# Side-chain changes in a minibinder against a STAS domain

The surface this binder covers, on a STAS domain-containing protein from a Poribacteria bacterium, has three parts: a largely hydrophobic patch formed by helices, an exposed strand edge, and a loop tyrosine off to one side.

The target sequence is: MRGIPIEEGKVRANSQISIRHEGDIAIFDITGYLTDASESTLTEAYAEDAVQGAGKLLLNFERRSFITSSGFGEIIKLLWRIRDRGQVLRVAHPSNQVRNIFNTIGLSQSIGVFASEAAALEDF

The starting binder, 81 residues long, is: MDEKLLRFLVELALKIAHMLGVNPKEVEDEIEEEIKKGIEEISPDEARVRFTLKDKNGNPYPVVLDLFWSEEIKEWVLKDN

Predicted complex (target, then binder):
Amino acid sequence: MRGIPIEEGKVRANSQISIRHEGDIAIFDITGYLTDASESTLTEAYAEDAVQGAGKLLLNFERRSFITSSGFGEIIKLLWRIRDRGQVLRVAHPSNQVRNIFNTIGLSQSIGVFASEAAALEDF
Amino acid sequence: MDEKLLRFLVELALKIAHMLGVNPKEVEDEIEEEIKKGIEEISPDEARVRFTLKDKNGNPYPVVLDLFWSEEIKEWVLKDN
Repeated sequence: MRGIPIEEGKVRANSQISIRHEGDIAIFDITGYLTDASESTLTEAYAEDAVQGAGKLLLNFERRSFITSSGFGEIIKLLWRIRDRGQVLRVAHPSNQVRNIFNTIGLSQSIGVFASEAAALEDF
Repeated sequence: MDEKLLRFLVELALKIAHMLGVNPKEVEDEIEEEIKKGIEEISPDEARVRFTLKDKNGNPYPVVLDLFWSEEIKEWVLKDN
């Protein structure tokens, strides 16, 4: 079954955030449109008890994704939540533009940014 | 000028400025003017913007963004690599 649920007056974007658990690491595989109105949001993904209980999180952008302004807002909210819980975040293969934004605002100093999932998992 | 594109860029730039420690309300007009000057509308559905943000100490942070219009969600999005 596929099809995007149509909420009143708003077209929900095709997006997918799948969650994998590897030990104490919760891995978010992000595909499609990252917004605050998609079928799957970072806020919803983070709400899982197993995610909140993990010591380590990995945002994996190796699949193709497209980020809106509201989607960037979702990332910012996630950063606050992981800090509040003392979790550690790594990011794999952000687009050149997302990486440049992270570098510009100094997030690279507080989170690890890596070229691939394999690199991000090494010694994590 | 595409008003939806301008709104997208101003909203994103204000989020970035806030992360740089700047009160968005104090810089919104300056940021909007910088963005208006920096937009290159390559085609009806493709744009590039160049602008510079400053943190609270005045340090410059140049930003270059490439965007496209998605008919699927009717929003501007950052281009993938």

The binder's first helix lies across the helical patch, against target F72, I76, W80, I101 and I105. Binder L78 pairs its backbone with target I67 on the strand edge, while the binder's third and fourth strands and their connecting loop cover target Y33 and F66. All structures and binding effects described here are computed, and none is measured. Each mutant is compared with the parent sequence, meaning the best design up to that point.

## I73E and V77Y

With I73E and V77Y, predicted affinity for the target falls steeply. In the parent sequence, binder I73 sits in a loop against target A13 and Y33, and V77, on the fourth strand, rests on target Y33, F66 and T68. The mutant cannot be placed reliably on the target, so there are no new contacts to read. Added charge or bulk may disrupt this snug corner, but the two effects cannot be separated. Neither mutation is kept.

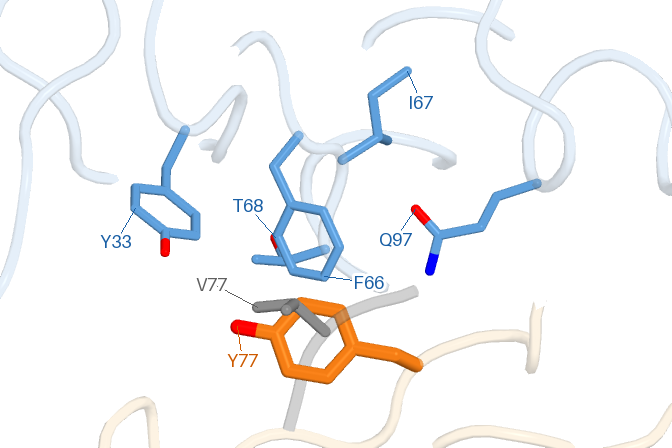
Binder V77Y near target Y33, F66, I67 and T68, with the old side chain gray, the new one orange and target residues blue. In every panel, a dashed line is a polar contact in that particular model; a bond that most other predictions lack is treated as absent in the text.

## L20K and Y61M

Incorporating L20K and Y61M is expected to leave affinity about the same. On the binder's first helix, L20 leans on target I105, whereas lysine hydrogen-bonds to that residue's backbone. On the third strand, methionine trades the tyrosine's contact with target T104 for one with I105. These exchanges may balance out, and the parent sequence stays.

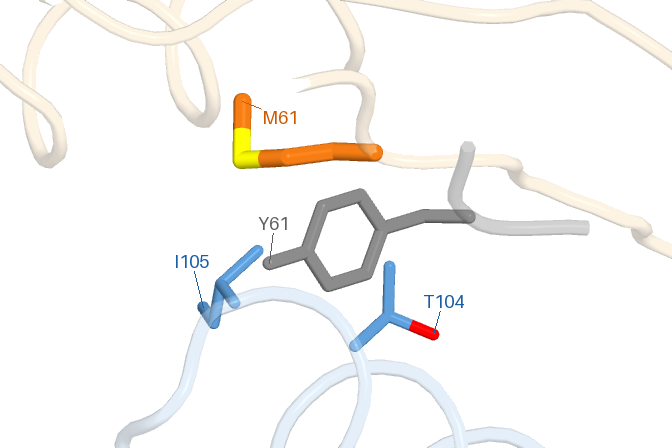
Binder Y61M beside target T104 and I105.

## Y61K

Swap in Y61K and the design ends up a stronger predicted binder. The tyrosine lies against target T104, which the lysine only grazes. Elsewhere, binder N81 exchanges packing for a backbone hydrogen bond with target N96, and binder M19 loses target L107. A flexible, polar side chain may suit this rim position, though the contacts offer no clear explanation. Y61K is carried forward.

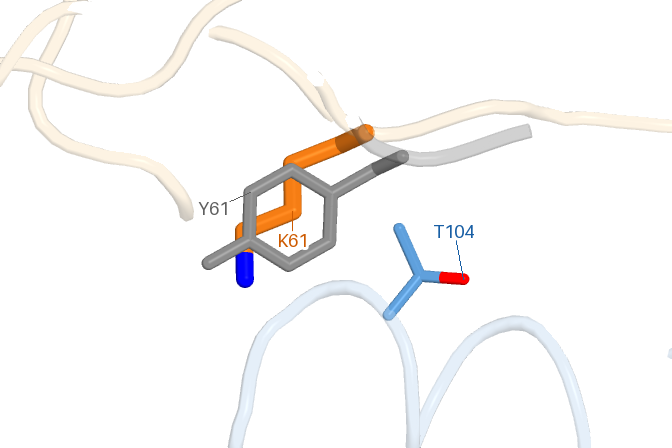
Binder Y61K beside target T104.

## L12K and V64L

The L12K and V64L mutant's predicted affinity sinks far below that of the parent sequence. Binder L12, in the first helix, sits on target F72. Lysine still reaches F72 and also packs against target S69, but binder I16 and L20 lose target I101 and I105, respectively. Position 64, on the third strand, merely brushes target Q97 either way. Burying a charge against the hydrophobic patch is the likelier culprit, although the pairing leaves that unproven. Both mutations are dropped.

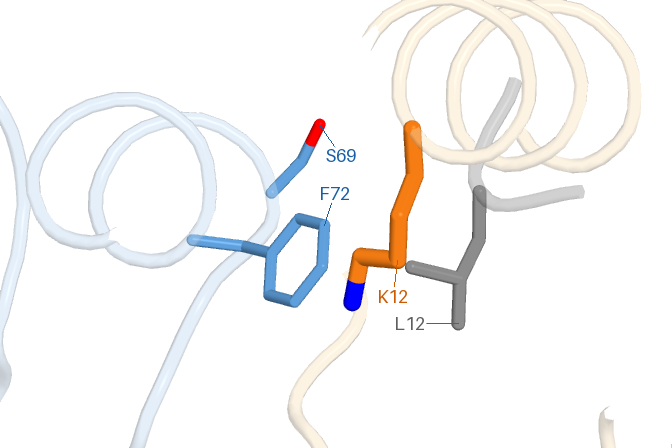
Binder L12K with target S69 and F72.

## I16L and E34D

Carrying I16L and E34D, the binder is predicted to attach more firmly. In the first helix, I16 contacts only target I101, while leucine spans target F72, I101 and I105. Position 34, on the second helix, has no lasting target contact as either acid. Leucine's more distant branch point plausibly fits the patch better, but E34D may contribute. Both enter the parent sequence.

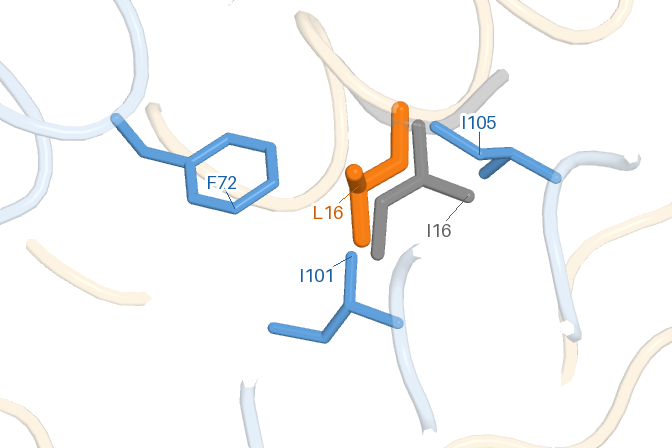
Binder I16L among target F72, I101 and I105.

## F8S

Applied to this binder, F8S is predicted to be roughly neutral. The first-helix phenylalanine covers target T68 and S69, and serine replaces that packing with a hydrogen bond to S69. Along the helix, binder L12, K15 and L16 pick up packing with target S69, K77 and I76, respectively. However, L12 loses its backbone hydrogen bond to S69, and binder M19 loses target I105. Gains and losses seem to cancel, and the parent sequence is unchanged.

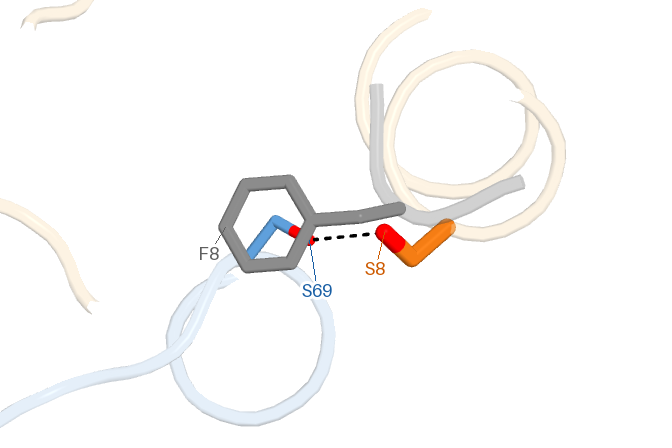
Binder F8S near target S69, with the old binder superposed on the new pose.

## L5F and L65M

With L5F and L65M, affinity is expected to decrease. Binder position 5, early in the first helix, makes no persistent target contact before or after. Position 65, on the third strand, meets target I101 as either leucine or methionine. Other contacts shift, with binder H18 gaining target W80 while binder F8 and M19 lose target T68 and I105. Methionine may seat the binder less well, but neither mutation is isolated here, and the pair is set aside.

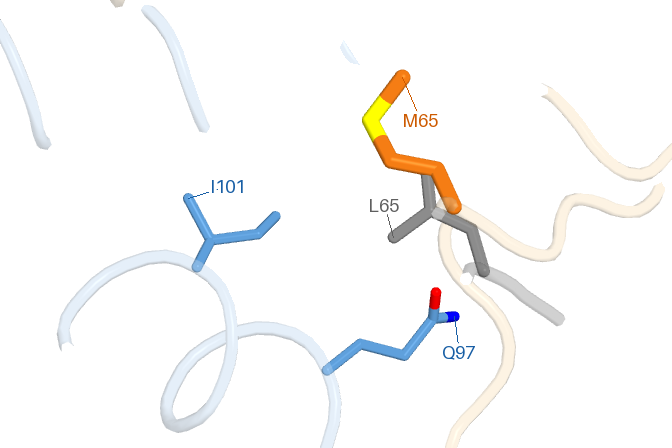
Binder L65M with target Q97 and I101.

## L67Y

Incorporating L67Y makes little difference to computed affinity. Binder L67, on the third strand, has no regular target partner, whereas tyrosine hydrogen-bonds to target S69. Meanwhile binder F8 shifts from target T68 and S69 to target S70. The two rings may compete for space, offsetting the new bond. The parent sequence stays.

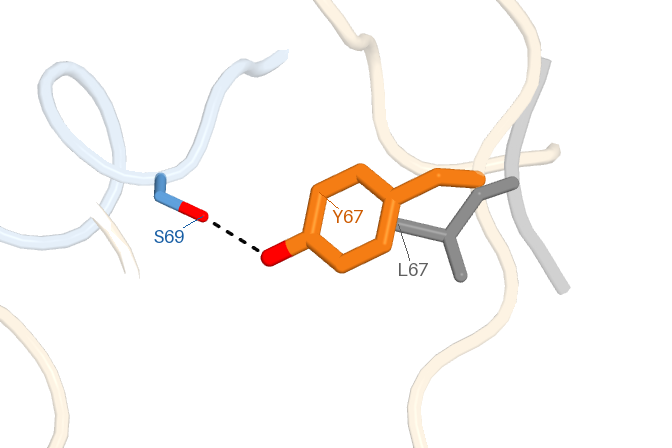
Binder L67Y with target S69.

## F8S and A17V

Swap in F8S and A17V and the design is predicted to bind much like the parent sequence. Serine again trades packing for a hydrogen bond to target S69, with the same shifts along the helix as F8S alone. Binder position 17, also in the first helix, makes no sustained target contact as alanine or valine, so the extra bulk appears to add nothing. The pair is not adopted.

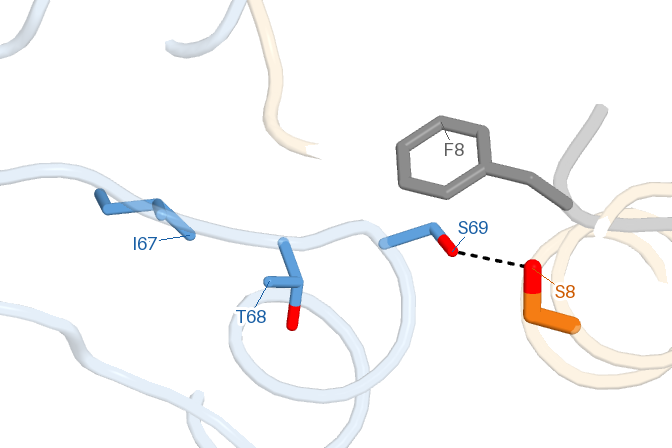
Binder F8S near target I67, T68 and S69.

## K61H and F68Y

The K61H and F68Y mutant's modelled affinity falls below that of the parent sequence. Both positions lie on the binder's third strand. Histidine gains a hydrogen bond to the backbone of target T104, but where F68 rests on target F66, tyrosine only skims F66 and Y33. The hydroxyl may fit poorly, or histidine may suit the rim less than lysine does. Neither is kept.

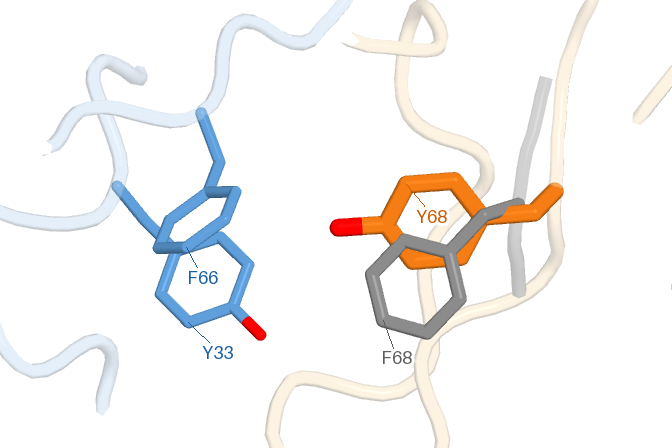
Binder F68Y with target Y33 and F66.

## I73W

Carrying I73W, the binder is expected to hold the target less firmly. The loop tryptophan keeps target Y33 but gives up A13 for the polar T35 and S38. Binder E75 gains a hydrogen bond to target T68 yet ends up near the like-charged target D36, and the first helix sheds several contacts. The large ring probably disturbs how the binder sits, so I73 stays.

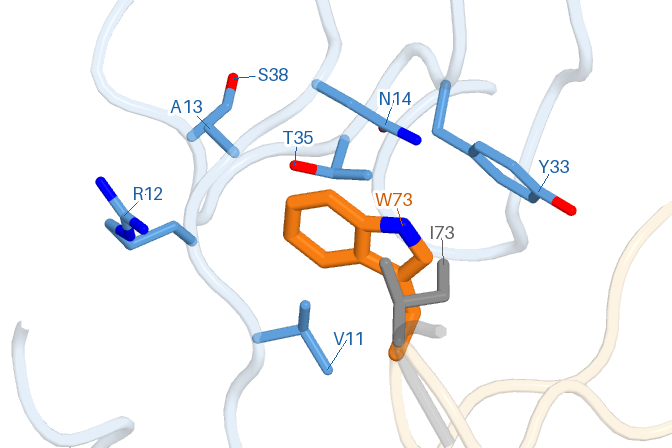
Binder I73W amid target A13, N14, Y33, T35 and S38.

## E11N

In this binder, E11N is predicted to be about neutral for binding. Glutamate and asparagine at this first-helix position both make only glancing contact with target S69, so removing the charge changes little locally. A backbone hydrogen bond between binder N81 and target N96 brings no evident advantage, and E11 is retained.

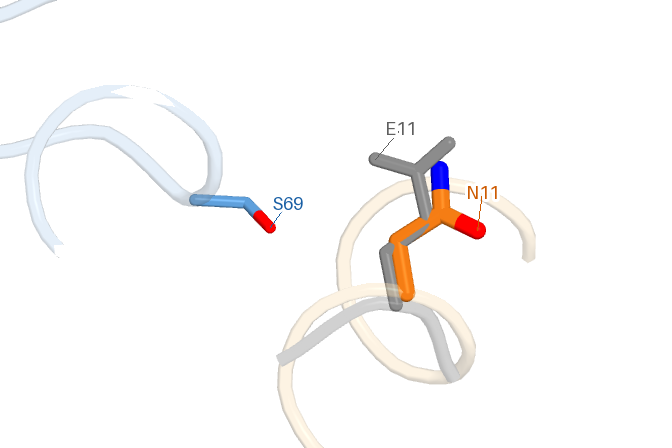
Binder E11N near target S69.

## E75Y

With E75Y, predicted affinity goes down. Binder E75, on the fourth strand, lies against target T68. Tyrosine keeps that contact, adds target T35 and S70, and hydrogen-bonds to target D36, while the first helix both gains and loses contacts. This richer local packing does not explain the decline. The mutation is dropped.

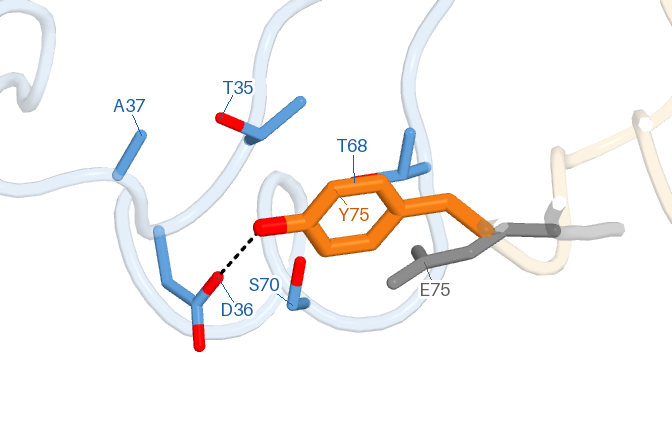
Binder E75Y with target T35, D36, T68 and S70.

## E11H

Incorporating E11H is predicted to reduce affinity. Histidine, like glutamate, scarcely reaches target S69, but binder L12 loses its backbone hydrogen bond to S69 and binder K15 comes off target I76. Since asparagine is tolerated here, a disturbance from the ring seems likelier than a need for negative charge. E11 stays.

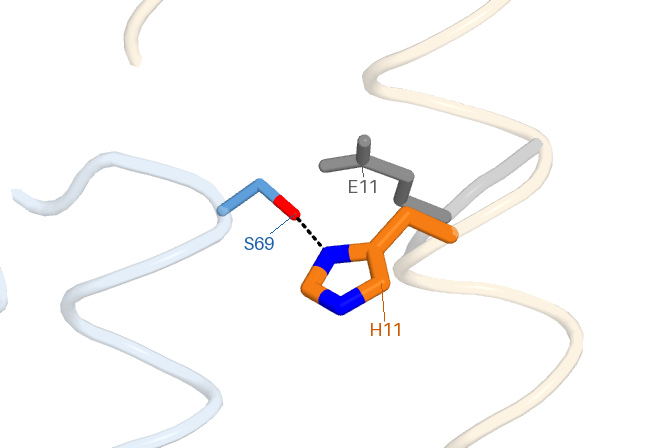
Binder E11H near target S69.

## F8S and L67Y

Swap in F8S and L67Y together and the result is a stronger predicted binder. Binder Y67 hydrogen-bonds to target S69, which S8 now only grazes. Binder L12, K15 and L16 gain the packing seen with F8S alone, and L12 again loses its backbone bond, but this time binder M19 keeps target I105. Each mutation is neutral by itself, which suggests that removing the phenylalanine makes room for the tyrosine to be useful. Both are carried forward.

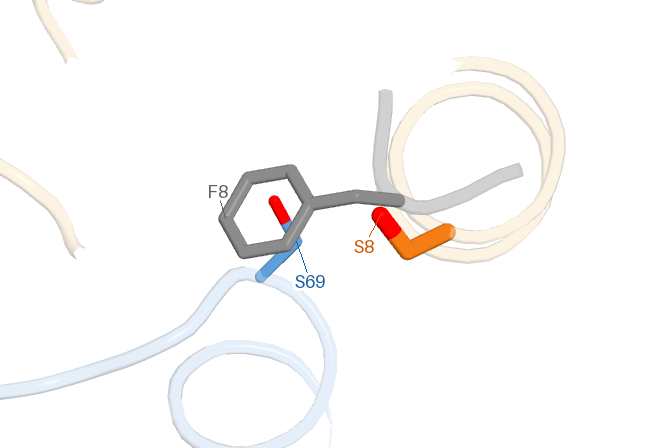
Binder F8S beside target S69, with the old binder overlaid on the new pose.

## E75R

The E75R mutant's computed affinity stays about level with the parent sequence. Arginine preserves the packing against target T68, and adds a salt bridge to target D36 and a hydrogen bond to target S70. The cost of ordering and desolvating a long side chain may cancel those gains. The parent sequence keeps E75.

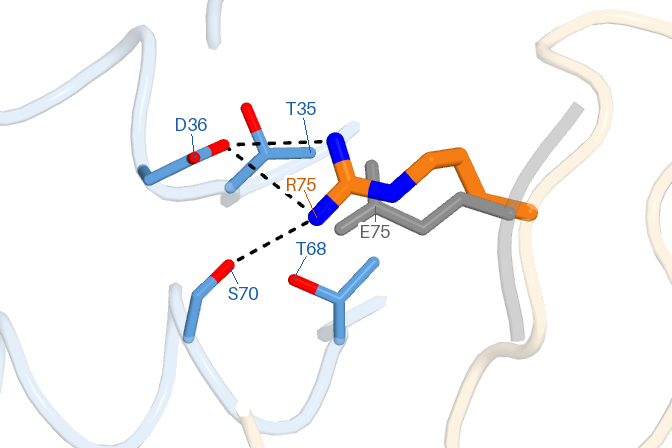
Binder E75R with target T35, D36, T68 and S70.

## V77R

Carrying V77R, the binder is expected to attach with about equal firmness. Valine touches both target Y33 and F66, whereas arginine keeps only F66, and binder F68 loses its own contact with that ring. Arginine's aliphatic stem may partly stand in for valine while its charge reaches solvent. V77 is retained.

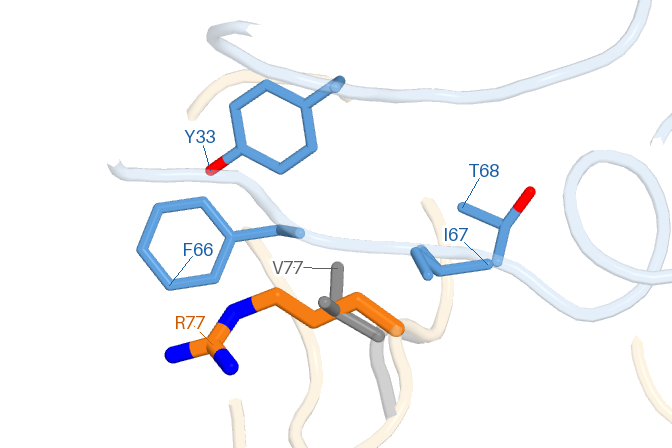
Binder V77R with target Y33, F66, I67 and T68.

## L5F

Applied to this parent sequence, L5F is predicted to benefit binding. Leucine has no stable target contact and phenylalanine only just reaches target S69, so direct contacts explain little. The ring might use space vacated by binder F8. The earlier decline with L5F and L65M could therefore reflect either the methionine or the different surroundings. L5F is kept.

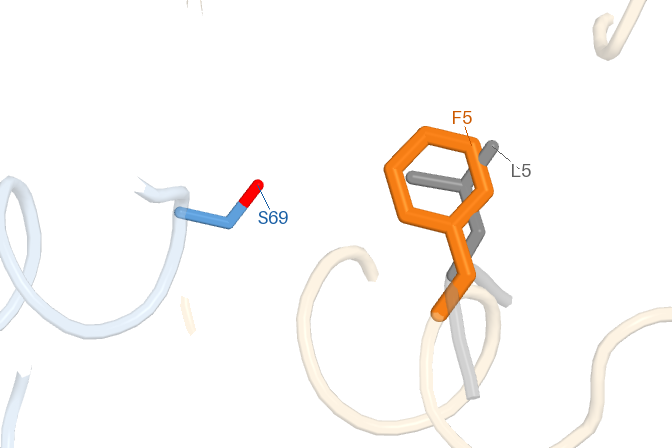
Binder L5F near target S69.

## The design with L5F, F8S, I16L, E34D, Y61K and L67Y

The best design overall carries these six mutations, and its predicted binding is far better than that of the starting binder.

Its sequence is: MDEKFLRSLVELALKLAHMLGVNPKEVEDEIEEDIKKGIEEISPDEARVRFTLKDKNGNPKPVVLDYFWSEEIKEWVLKDN

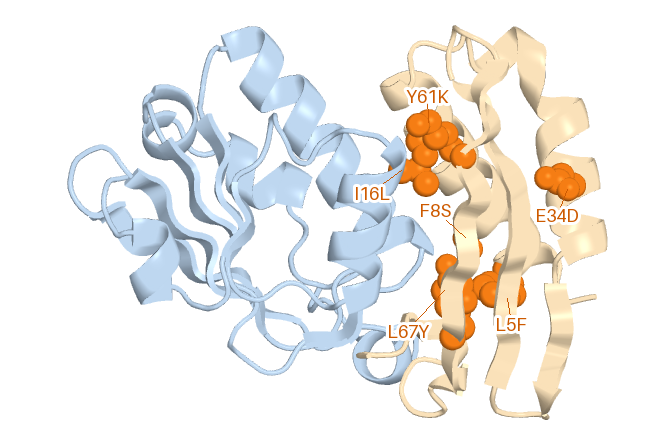
The whole final complex, with the target pale blue, the binder pale orange and side chains that differ from the start as orange spheres.

## What this target wants from a binder

The predictions favor an aliphatic helix face, made of binder L12, L16, M19 and L20, over target F72, I76, W80, I101 and I105, with binder V63 and L65 also meeting I101. Backbone hydrogen bonds join binder L78 to target I67, and binder D66 and K79 to target Q97. Over target Y33 and F66, the favored design keeps hydrophobic F68, I73 and V77, although arginine is tolerated at 77.

Near target S69, the predictions favor a small residue at binder position 8 together with a hydrogen-bonding tyrosine at 67 and, in that setting, phenylalanine at 5. At binder position 61 they prefer lysine to tyrosine.

They disfavor tryptophan at binder position 73, tyrosine at 75 and histidine at 11. Charge at 12 or 73, tyrosine at 68 or 77, and methionine at 65 also look risky, though that evidence comes only from paired mutations. Extra contacts around target D36 bring no predicted gain, so a new hydrogen bond or salt bridge is not enough reason to keep a mutation.